# Design review: a minibinder for a DUF4168 domain-containing protein

A tyrosine, with a ring for packing and a hydroxyl for hydrogen bonding, sat among the helices forming the site on this target, a DUF4168 domain-containing protein from Flavobacteriaceae. All structures and outcomes here were predicted, not measured.

Target sequence: MLKSVKLKSVFLFVTMLGTFGLFAQDNQVSEAELTKFANAYIELQVQNQTAQQKMVQIIEAEGIDVQRFSAIQQASMNPEVKVEATEEEIKKHQSAIEKMQKLQPELEKEASQRIIATGLTMERFEALAGLIQNDESLQQRVEAILMKSQE

Starting binder: SEEERRRLREFRIELRVIRVEIRLGRGDRSDETIAEARELLDDMEAFVREHGEELSAPAMMFALRAQQVLQ

The predicted pose of the binder on its target:
């Protein structure tokens, strides 16, 4: 009879006793992970250059200057920014936007593939970006890695 | 220094763009993500205005996605 009572008390048992250090180490950023992040960031900059070239080609093919496109785009995002644009320029801007939006899924897929190729999951890359965003020491360490890779 | 502070501010904006772009690309339309996208657009515009820089391709792509979502 007393054994049954002790077994019911054991129902309060639980848990895996992981040490705080092991769990914290899994959630901290190592130099190896910062290096993977910096490499993925470099690959994104290469992808951004490709995306920029495609966007400029679309804008120019519509017959609108890139500077004019940018001014119209900025005014569309902020009502306090004014731009005087002809109806023709507004139509060209809209046409370019529609073509760029059609490219977006492909550019997104290519960017994801570049990130994964560095050895990070997309989930881990996003988490690292958030940790680095909020930690100036991590930002400076990543910048140091990026500057060294450019030498 | 002011130049170092500028570089770090720009780097932080780029990191925020990366995070919000990933969320939007997965179809995240939570109030938190939408609010972050709006704040980020404002911060990017302020940074460009303060430093006289043209809209970059990453900023343009983000603006296109965010504007589509924020309609």
């Amino acid at each position: 009879m007393l054994k049954s009572v002790k077994l019911k008390s054991v129902f309060l048992f639980v848990t895996m006793l992981g040490t705080f250090g092991l769990f914290a180490q899994d959630n901290q950023v190592s130099e190896a992970e910062l290096t993977k992040f910096a490499n993925a960031y470099i690959e994104l900059q290469v992808q951004n250059q490709t995306a920029q070239q495609k966007m400029v080609q679309i804008i120019e093919a519509e017959g609108i200057d890139v500077q004019r496109f940018s001014a119209i785009q900025q005014a569309s995002m902020n009502p306090e920014v004014k731009v005087e644009a002809t109806e023709e320029e507004i139509k060209k801007h809209q046409s370019a936007i529609e073509k760029m939006q059609k490219l977006q899924p492909e550019l997104e897929k290519e960017a994801s593939q570049r990130i994964i190729a560095t050895g990070l999951t997309m989930e881990r890359f996003e988490a690292l970006a958030g940790l680095i965003q909020n930690d100036e020491s991590l930002q400076q360490r990543v910048e140091a890695i990026l500057m060294k890779s450019q030498e | 220094s002011e130049e170092e502070r500028r570089r770090l501010r720009e780097f932080r904006i780029e990191l925020r763009v990366i995070r919000v772009e990933i969320r939007l690309g997965r179809g995240d339309r939570s109030d938190e993500t939408i609010a972050e996208a709006r704040e980020l657009l404002d911060d990017m515009e302020a940074f460009v205005r303060e430093h006289g820089e043209e809209l970059s391709a990453p900023a343009m792509m983000f603006a296109l996605r965010a504007q589509q979502v924020l309609q």

The binder had 71 residues in three helices. Helix 1 lay against that tyrosine, the target's Tyr41, and helix 3 covered the surface around target Met55.

## The helix 1 face

Trial 1 combined R7Q, R12M and L15F. Arg7 had formed a salt bridge with target Glu143, Arg12 had hydrogen-bonded to target Gln139, and Leu15 had nestled among target Phe37, Ala129, Ile132 and Gln133. Predicted affinity was far lower. No reliable pose emerged, and this trial alone could not separate the mutations.

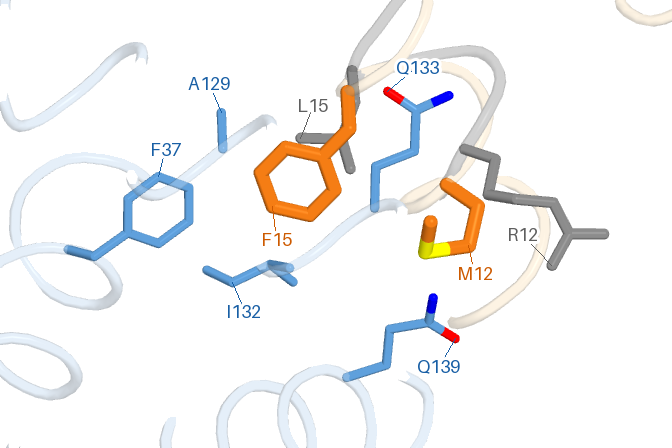
L15F and R12M near target Phe37, Ile132 and Gln139, with old side chains gray, new ones orange and target residues blue. The close-ups each come from a single predicted structure, whose polar contacts are dashed; the description keeps to bonds found in a majority of the models.

Trial 2 made L15F alone, in the same pocket beside target Phe37. By the model, the variant was far less likely to bind. It could not be placed confidently, suggesting that the pocket had no room for a rigid aromatic ring. L15F was enough to account for the first trial's loss.

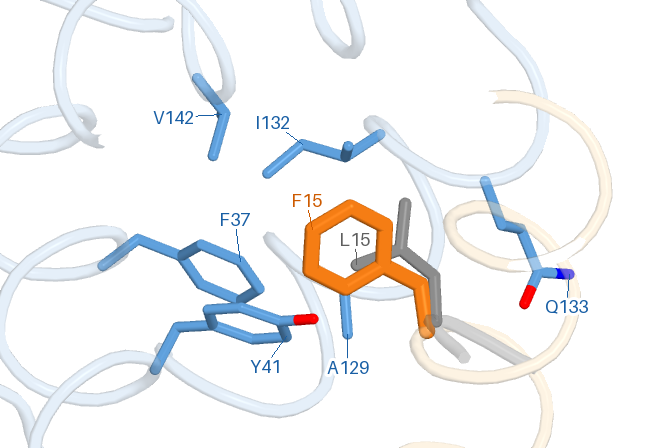
L15F among target Phe37, Ala129, Ile132 and Gln133.

In trial 3, E4T replaced a glutamate hydrogen-bonded to target Gln140. Predicted affinity hardly moved. Thr4 made no lasting contact, so that peripheral bond probably contributed little. The starting design remained the running best.

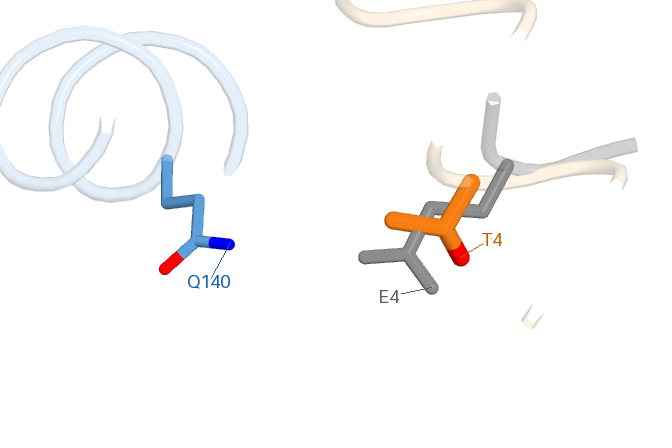
E4T beside target Gln140.

Trial 4, F11W, enlarged a ring that had rested against target Tyr41, Ile132, Gln139 and Val142. The modelled interaction became much weaker. Trp11 kept those neighbours and hydrogen-bonded to the tyrosine, but the binder shifted and its Leu15 lost target Ala129. The bulkier indole may have unseated the helix.

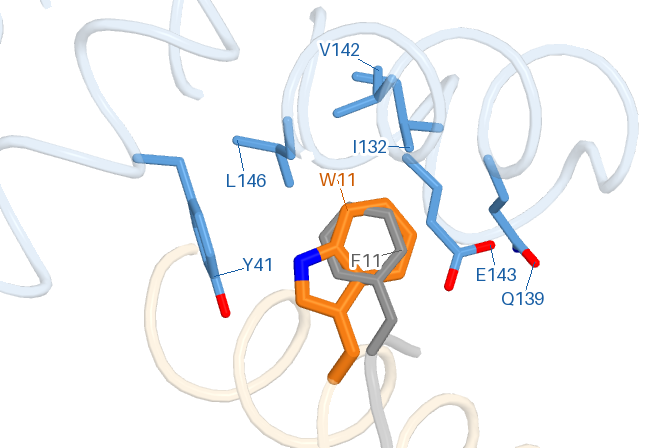
F11W among target Tyr41, Ile132, Gln139 and Val142.

## Across helices 1 and 3

Trial 5 joined L15T, in the pocket by target Phe37, with G25N and Q68Y. Gly25 had only grazed target Glu108, and Gln68 had brushed target Gln101 and Gln104. Predicted binding weakened sharply, with no dependable pose. Small, polar threonine might have filled the pocket poorly, though its effect was not isolated.

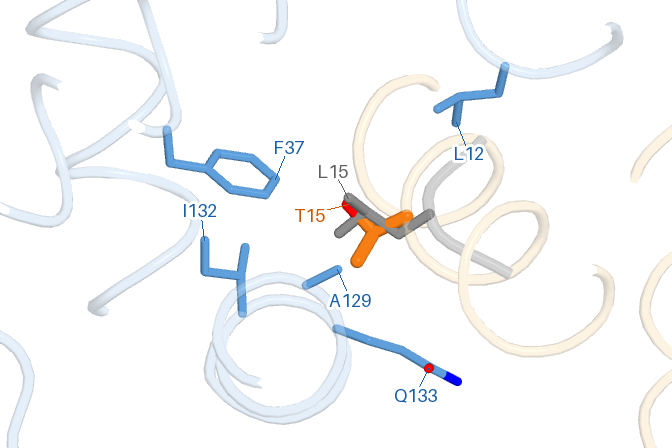
L15T near target Phe37, Ala129 and Ile132.

Trial 6 introduced L8I, F11V and R65E. Leu8 had touched target Glu136, Gln139 and Gln140; Phe11 had leaned on target Tyr41 and its neighbours; Arg65 had met target Gln104 and paired with target Glu108. The model judged binding far less likely. In a shifted pose, Ile8 traded target Glu136 for Glu143, Val11 scarcely reached the tyrosine, and Glu65 faced a like charge in target Glu108. Lost packing and repulsion could both have contributed.

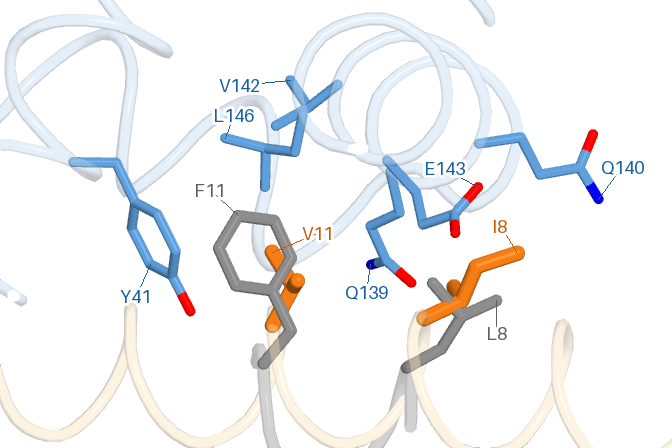
F11V and L8I near target Tyr41, Gln139 and Glu143, with the old binder laid onto the new pose.

Trial 7 made Q67W, where glutamine had skimmed target Gln73, Ser76 and Met77. The modelled interaction was about as strong, and the mutation was not kept. As the pose shifted, Trp67 packed against those residues and target Ile97 and hydrogen-bonded to the serine. The richer contacts did not explain the flat result.

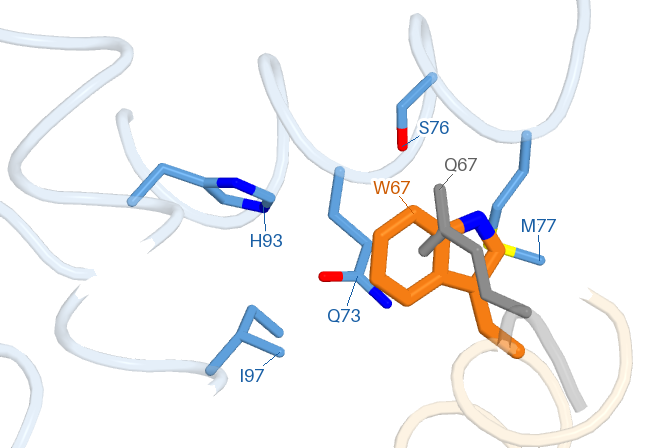
Q67W beside target Gln73, Ser76, Met77 and Ile97.

Trial 8, L15E, replaced the leucine lying against target Phe37 and Ile132. Predicted affinity fell steeply, and the model settled on no pose. Burying a carboxylate in this largely nonpolar pocket would probably cost its hydration with little in return.

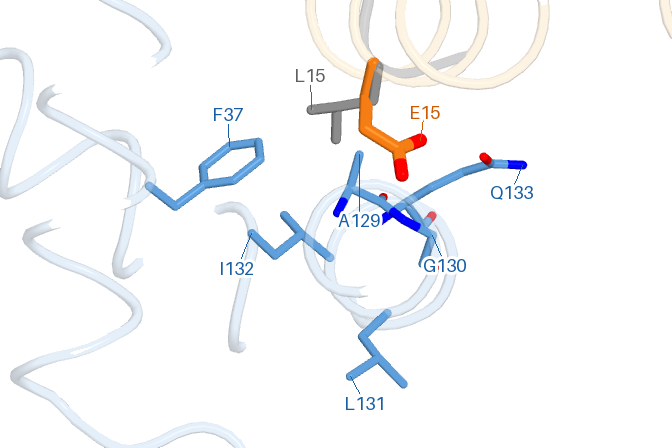
L15E near target Phe37, Ile132 and Gln133, with the variant laid onto the earlier design's pose.

Trial 9 grouped F11W, G25S and R26D. Phe11 had contacted target Tyr41, Gly25 had grazed target Glu108, and Arg26 had formed a salt bridge with target Glu126. Binding was much less likely, by the model, and the pose was uncertain. F11W had already been costly alone, and aspartate might have added repulsion.

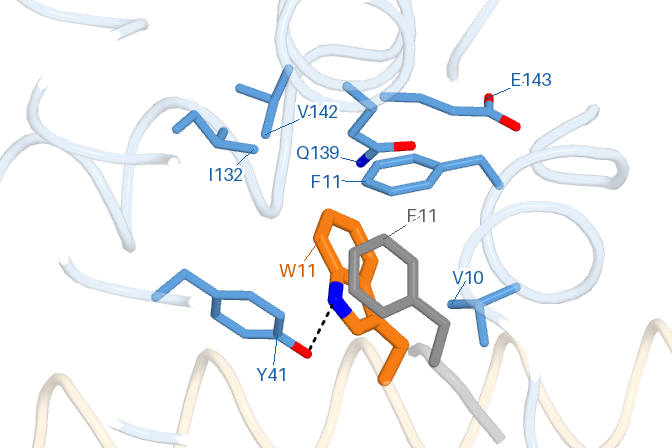
F11W near target Tyr41, Ile132 and Val142.

## Helix 1 and the flanks of the interface

Trial 10 comprised L8S, I18G and E45N. Leu8 had lain along target Glu136, Gln139 and Gln140, Ile18 had covered target Tyr41, Leu44 and Phe125, and Glu45 had hydrogen-bonded to target Asn78. The modelled interaction weakened. The binder moved: Ser8 just reached target Gln139, Gly18 held no contact, and Asn45 bonded to the backbone of target Met77. Lost hydrophobic surface and glycine's poor helix propensity were plausible causes.

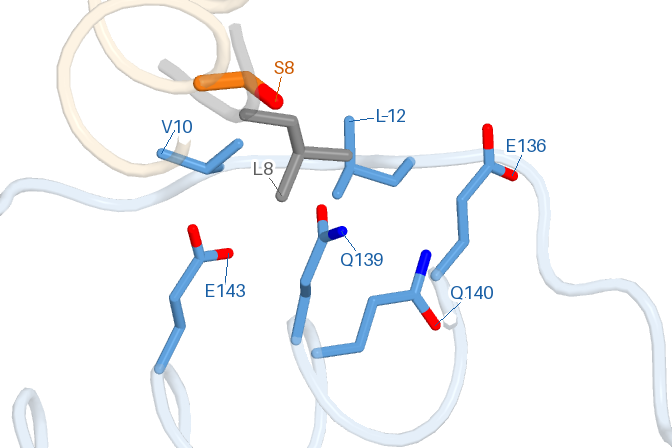
L8S near target Glu136, Gln139 and Gln140.

Trial 11 brought together R26P, L55E and P58I. Arg26 had paired with target Glu126, the loop residue Leu55 had brushed target Ser70, Gln73 and Gln74, and Pro58 had touched target Asn48. Predicted affinity was lower. In the altered pose Ile58 still met the asparagine, while Pro26 and Glu55 had no stable partners. The missing salt bridge or a proline in helix 1 may have mattered.

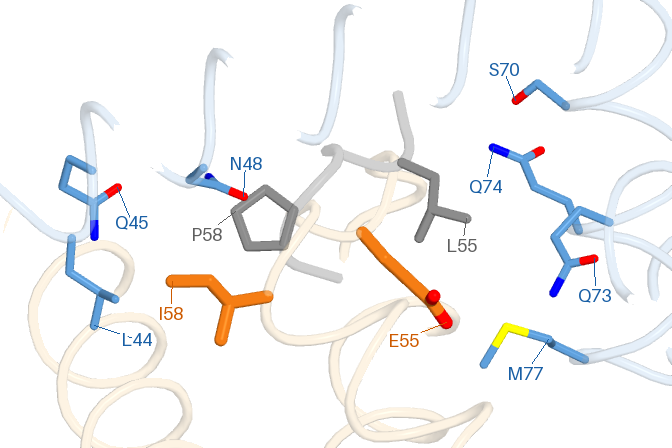
L55E and P58I near target Asn48, Ser70, Gln73 and Gln74.

Trial 12 combined R7H, L15E and R19H. Arg7 had paired with target Glu143, Leu15 had filled its pocket, and Arg19 had crossed target Ala129 and Gly130 to hydrogen-bond with Gln133. The modelled interaction was far weaker, without a trustworthy pose. L15E alone had done the same, so the histidines could not be judged.

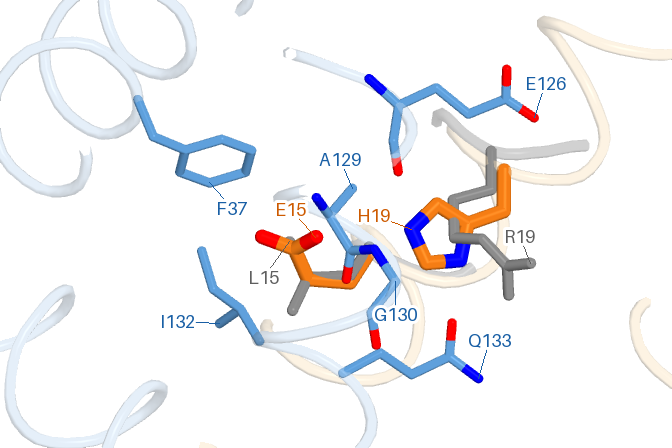
L15E and R19H near target Phe37, Ala129 and Gln133, with the variant laid onto the earlier design's pose.

## The helix 3 face

Trial 13 made A57I, where alanine had touched target Gln52. Predicted affinity was far higher, and this became the running best. Ile57 reached target Met55 and Ile59, and the binder shifted so that its Pro58 gained target Gln52 and Met55, while its Met60 left target Met55 and Phe69 for Ser70. Isoleucine probably buried a hydrophobic patch beyond alanine's reach.

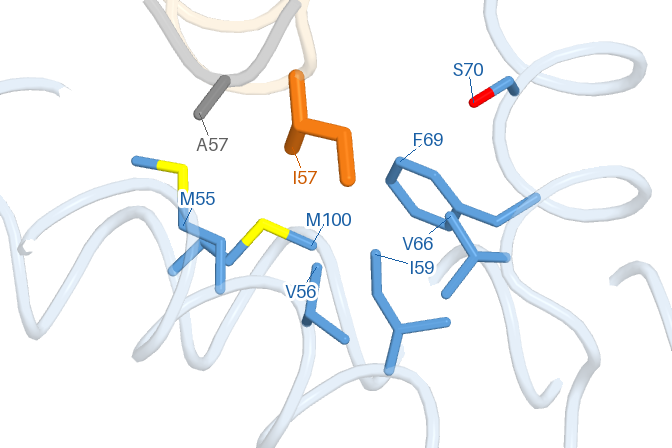
A57I among target Met55, Val56, Ile59 and Phe69.

Trial 14 added M60L to that design, in which Met60 lay against target Ser70, Gln73 and Met77. By the model, binding was about equally likely, so methionine stayed. Leu60 lost target Met77 while a shift brought binder Ile57 onto target Phe69, perhaps an even exchange.

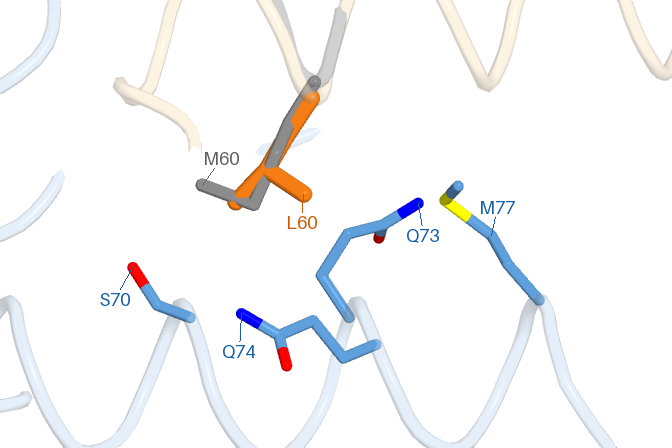
M60L beside target Ser70, Gln73 and Met77.

Trial 15, V69A, trimmed a valine with no persistent target contact. Predicted affinity held level, and the mutation was dropped. Ala69 also made no contact, consistent with a position outside the interface.

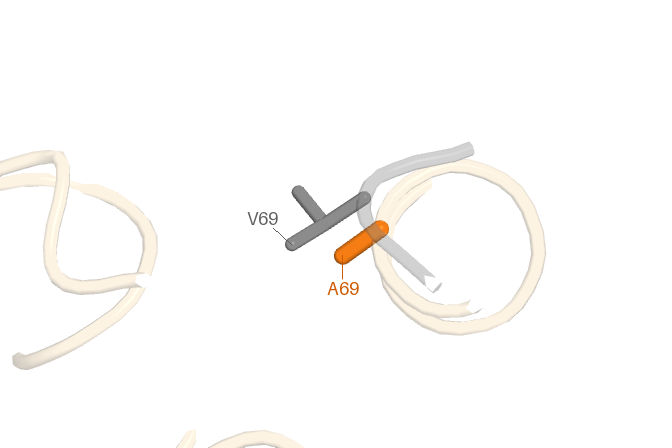
V69A, with no target residue near enough to draw.

## Both contact faces and the loop before helix 3

Trial 16 introduced F11L, L40A and L64H. Phe11 had touched target Tyr41, Ile132, Gln139 and Val142, Leu40 in helix 2 had no regular target partner, and Leu64 had met target Ile97. The modelled interaction grew stronger, and all three mutations joined A57I in the running best. Leu11 gave up target Ile132, while His64 kept target Ile97 and hydrogen-bonded to target Gln73. In the new pose, binder Glu14 and Leu15 packed against target Tyr41, though binder Glu45 lost its bond to target Asn78. Closer seating on the tyrosine or the histidine's bond may have helped, but no mutation could be credited individually.

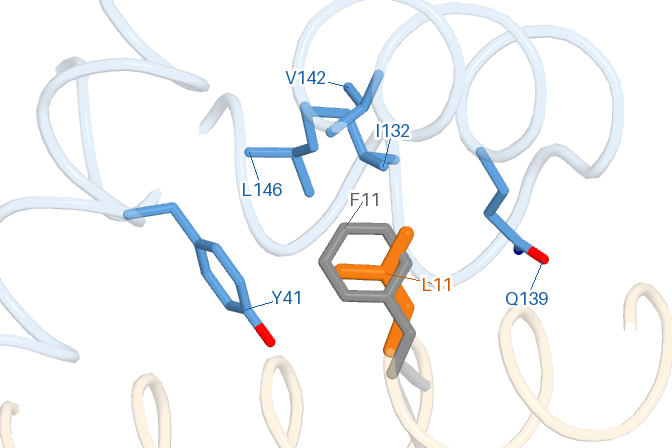
F11L among target Tyr41, Ile132, Gln139 and Val142.

Trial 17 made E54N, at a loop residue that had grazed target Gln74. Predicted affinity was essentially unchanged, and the running best stood. Asn54 made the same glancing contact, so charge there probably mattered little.

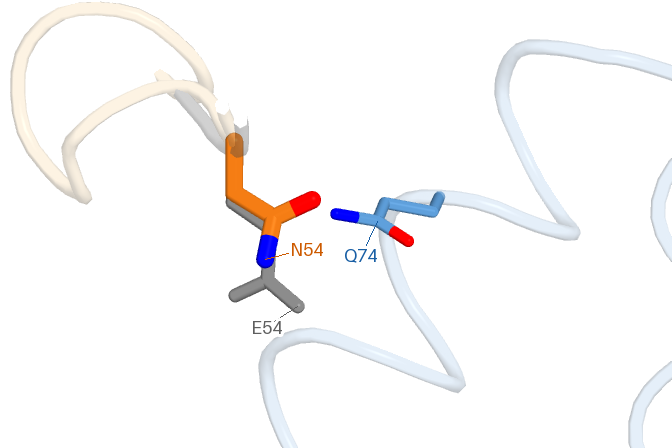
E54N beside target Gln74.

Trial 18 combined R16N, I18F and R26H. Arg16 had rested on target Gln133, Ile18 on target Tyr41, Leu44 and Phe125, and Arg26 had paired with target Glu126. The variant was less likely to bind, by the model. Asn16 and Phe18 kept their partners, but His26 lost the salt bridge, and a shift took binder Met60 off target Met77. The missing charge pair or the ring's bulk could have been responsible.

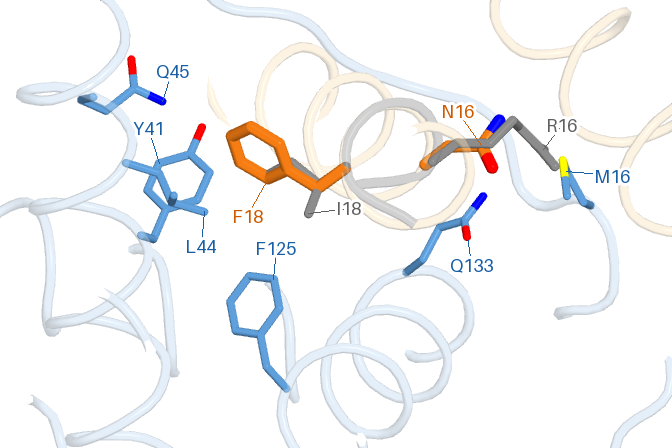
I18F and R16N near target Tyr41, Leu44, Phe125 and Gln133.

## The whole interface

The best design overall came from trial 16 and carried F11L, L40A, A57I and L64H. Its predicted affinity was far above the starting design's, and its interface was modelled confidently.

Final binder: SEEERRRLRELRIELRVIRVEIRLGRGDRSDETIAEAREALDDMEAFVREHGEELSIPAMMFAHRAQQVLQ

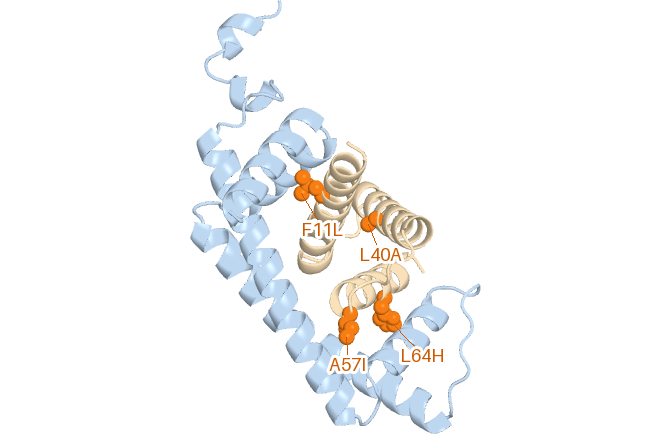
The final complex, with the target pale blue, the binder pale orange and side chains that differ from the start as orange spheres.

On binder helix 1, the predictions favored medium-sized hydrophobic side chains around target Tyr41 and Phe37: leucine at 15, leucine or phenylalanine at 11 and, less certainly, isoleucine at 18. On helix 3, the clearest preference was for isoleucine at 57, against target Met55 and Ile59. Histidine at 64, bonded to target Gln73, was favored only in combination. Binder Arg7, Arg26 and Arg65 seemed worth keeping near the target's glutamates, though none was mutated alone.

The predictions disfavored phenylalanine or glutamate at binder position 15 and tryptophan at 11, along with combinations that cut positions 8, 11 or 18 down to very small residues. The substitutions tried at binder positions 4, 54, 60, 67 and 69 made little predicted difference, even where they added contacts.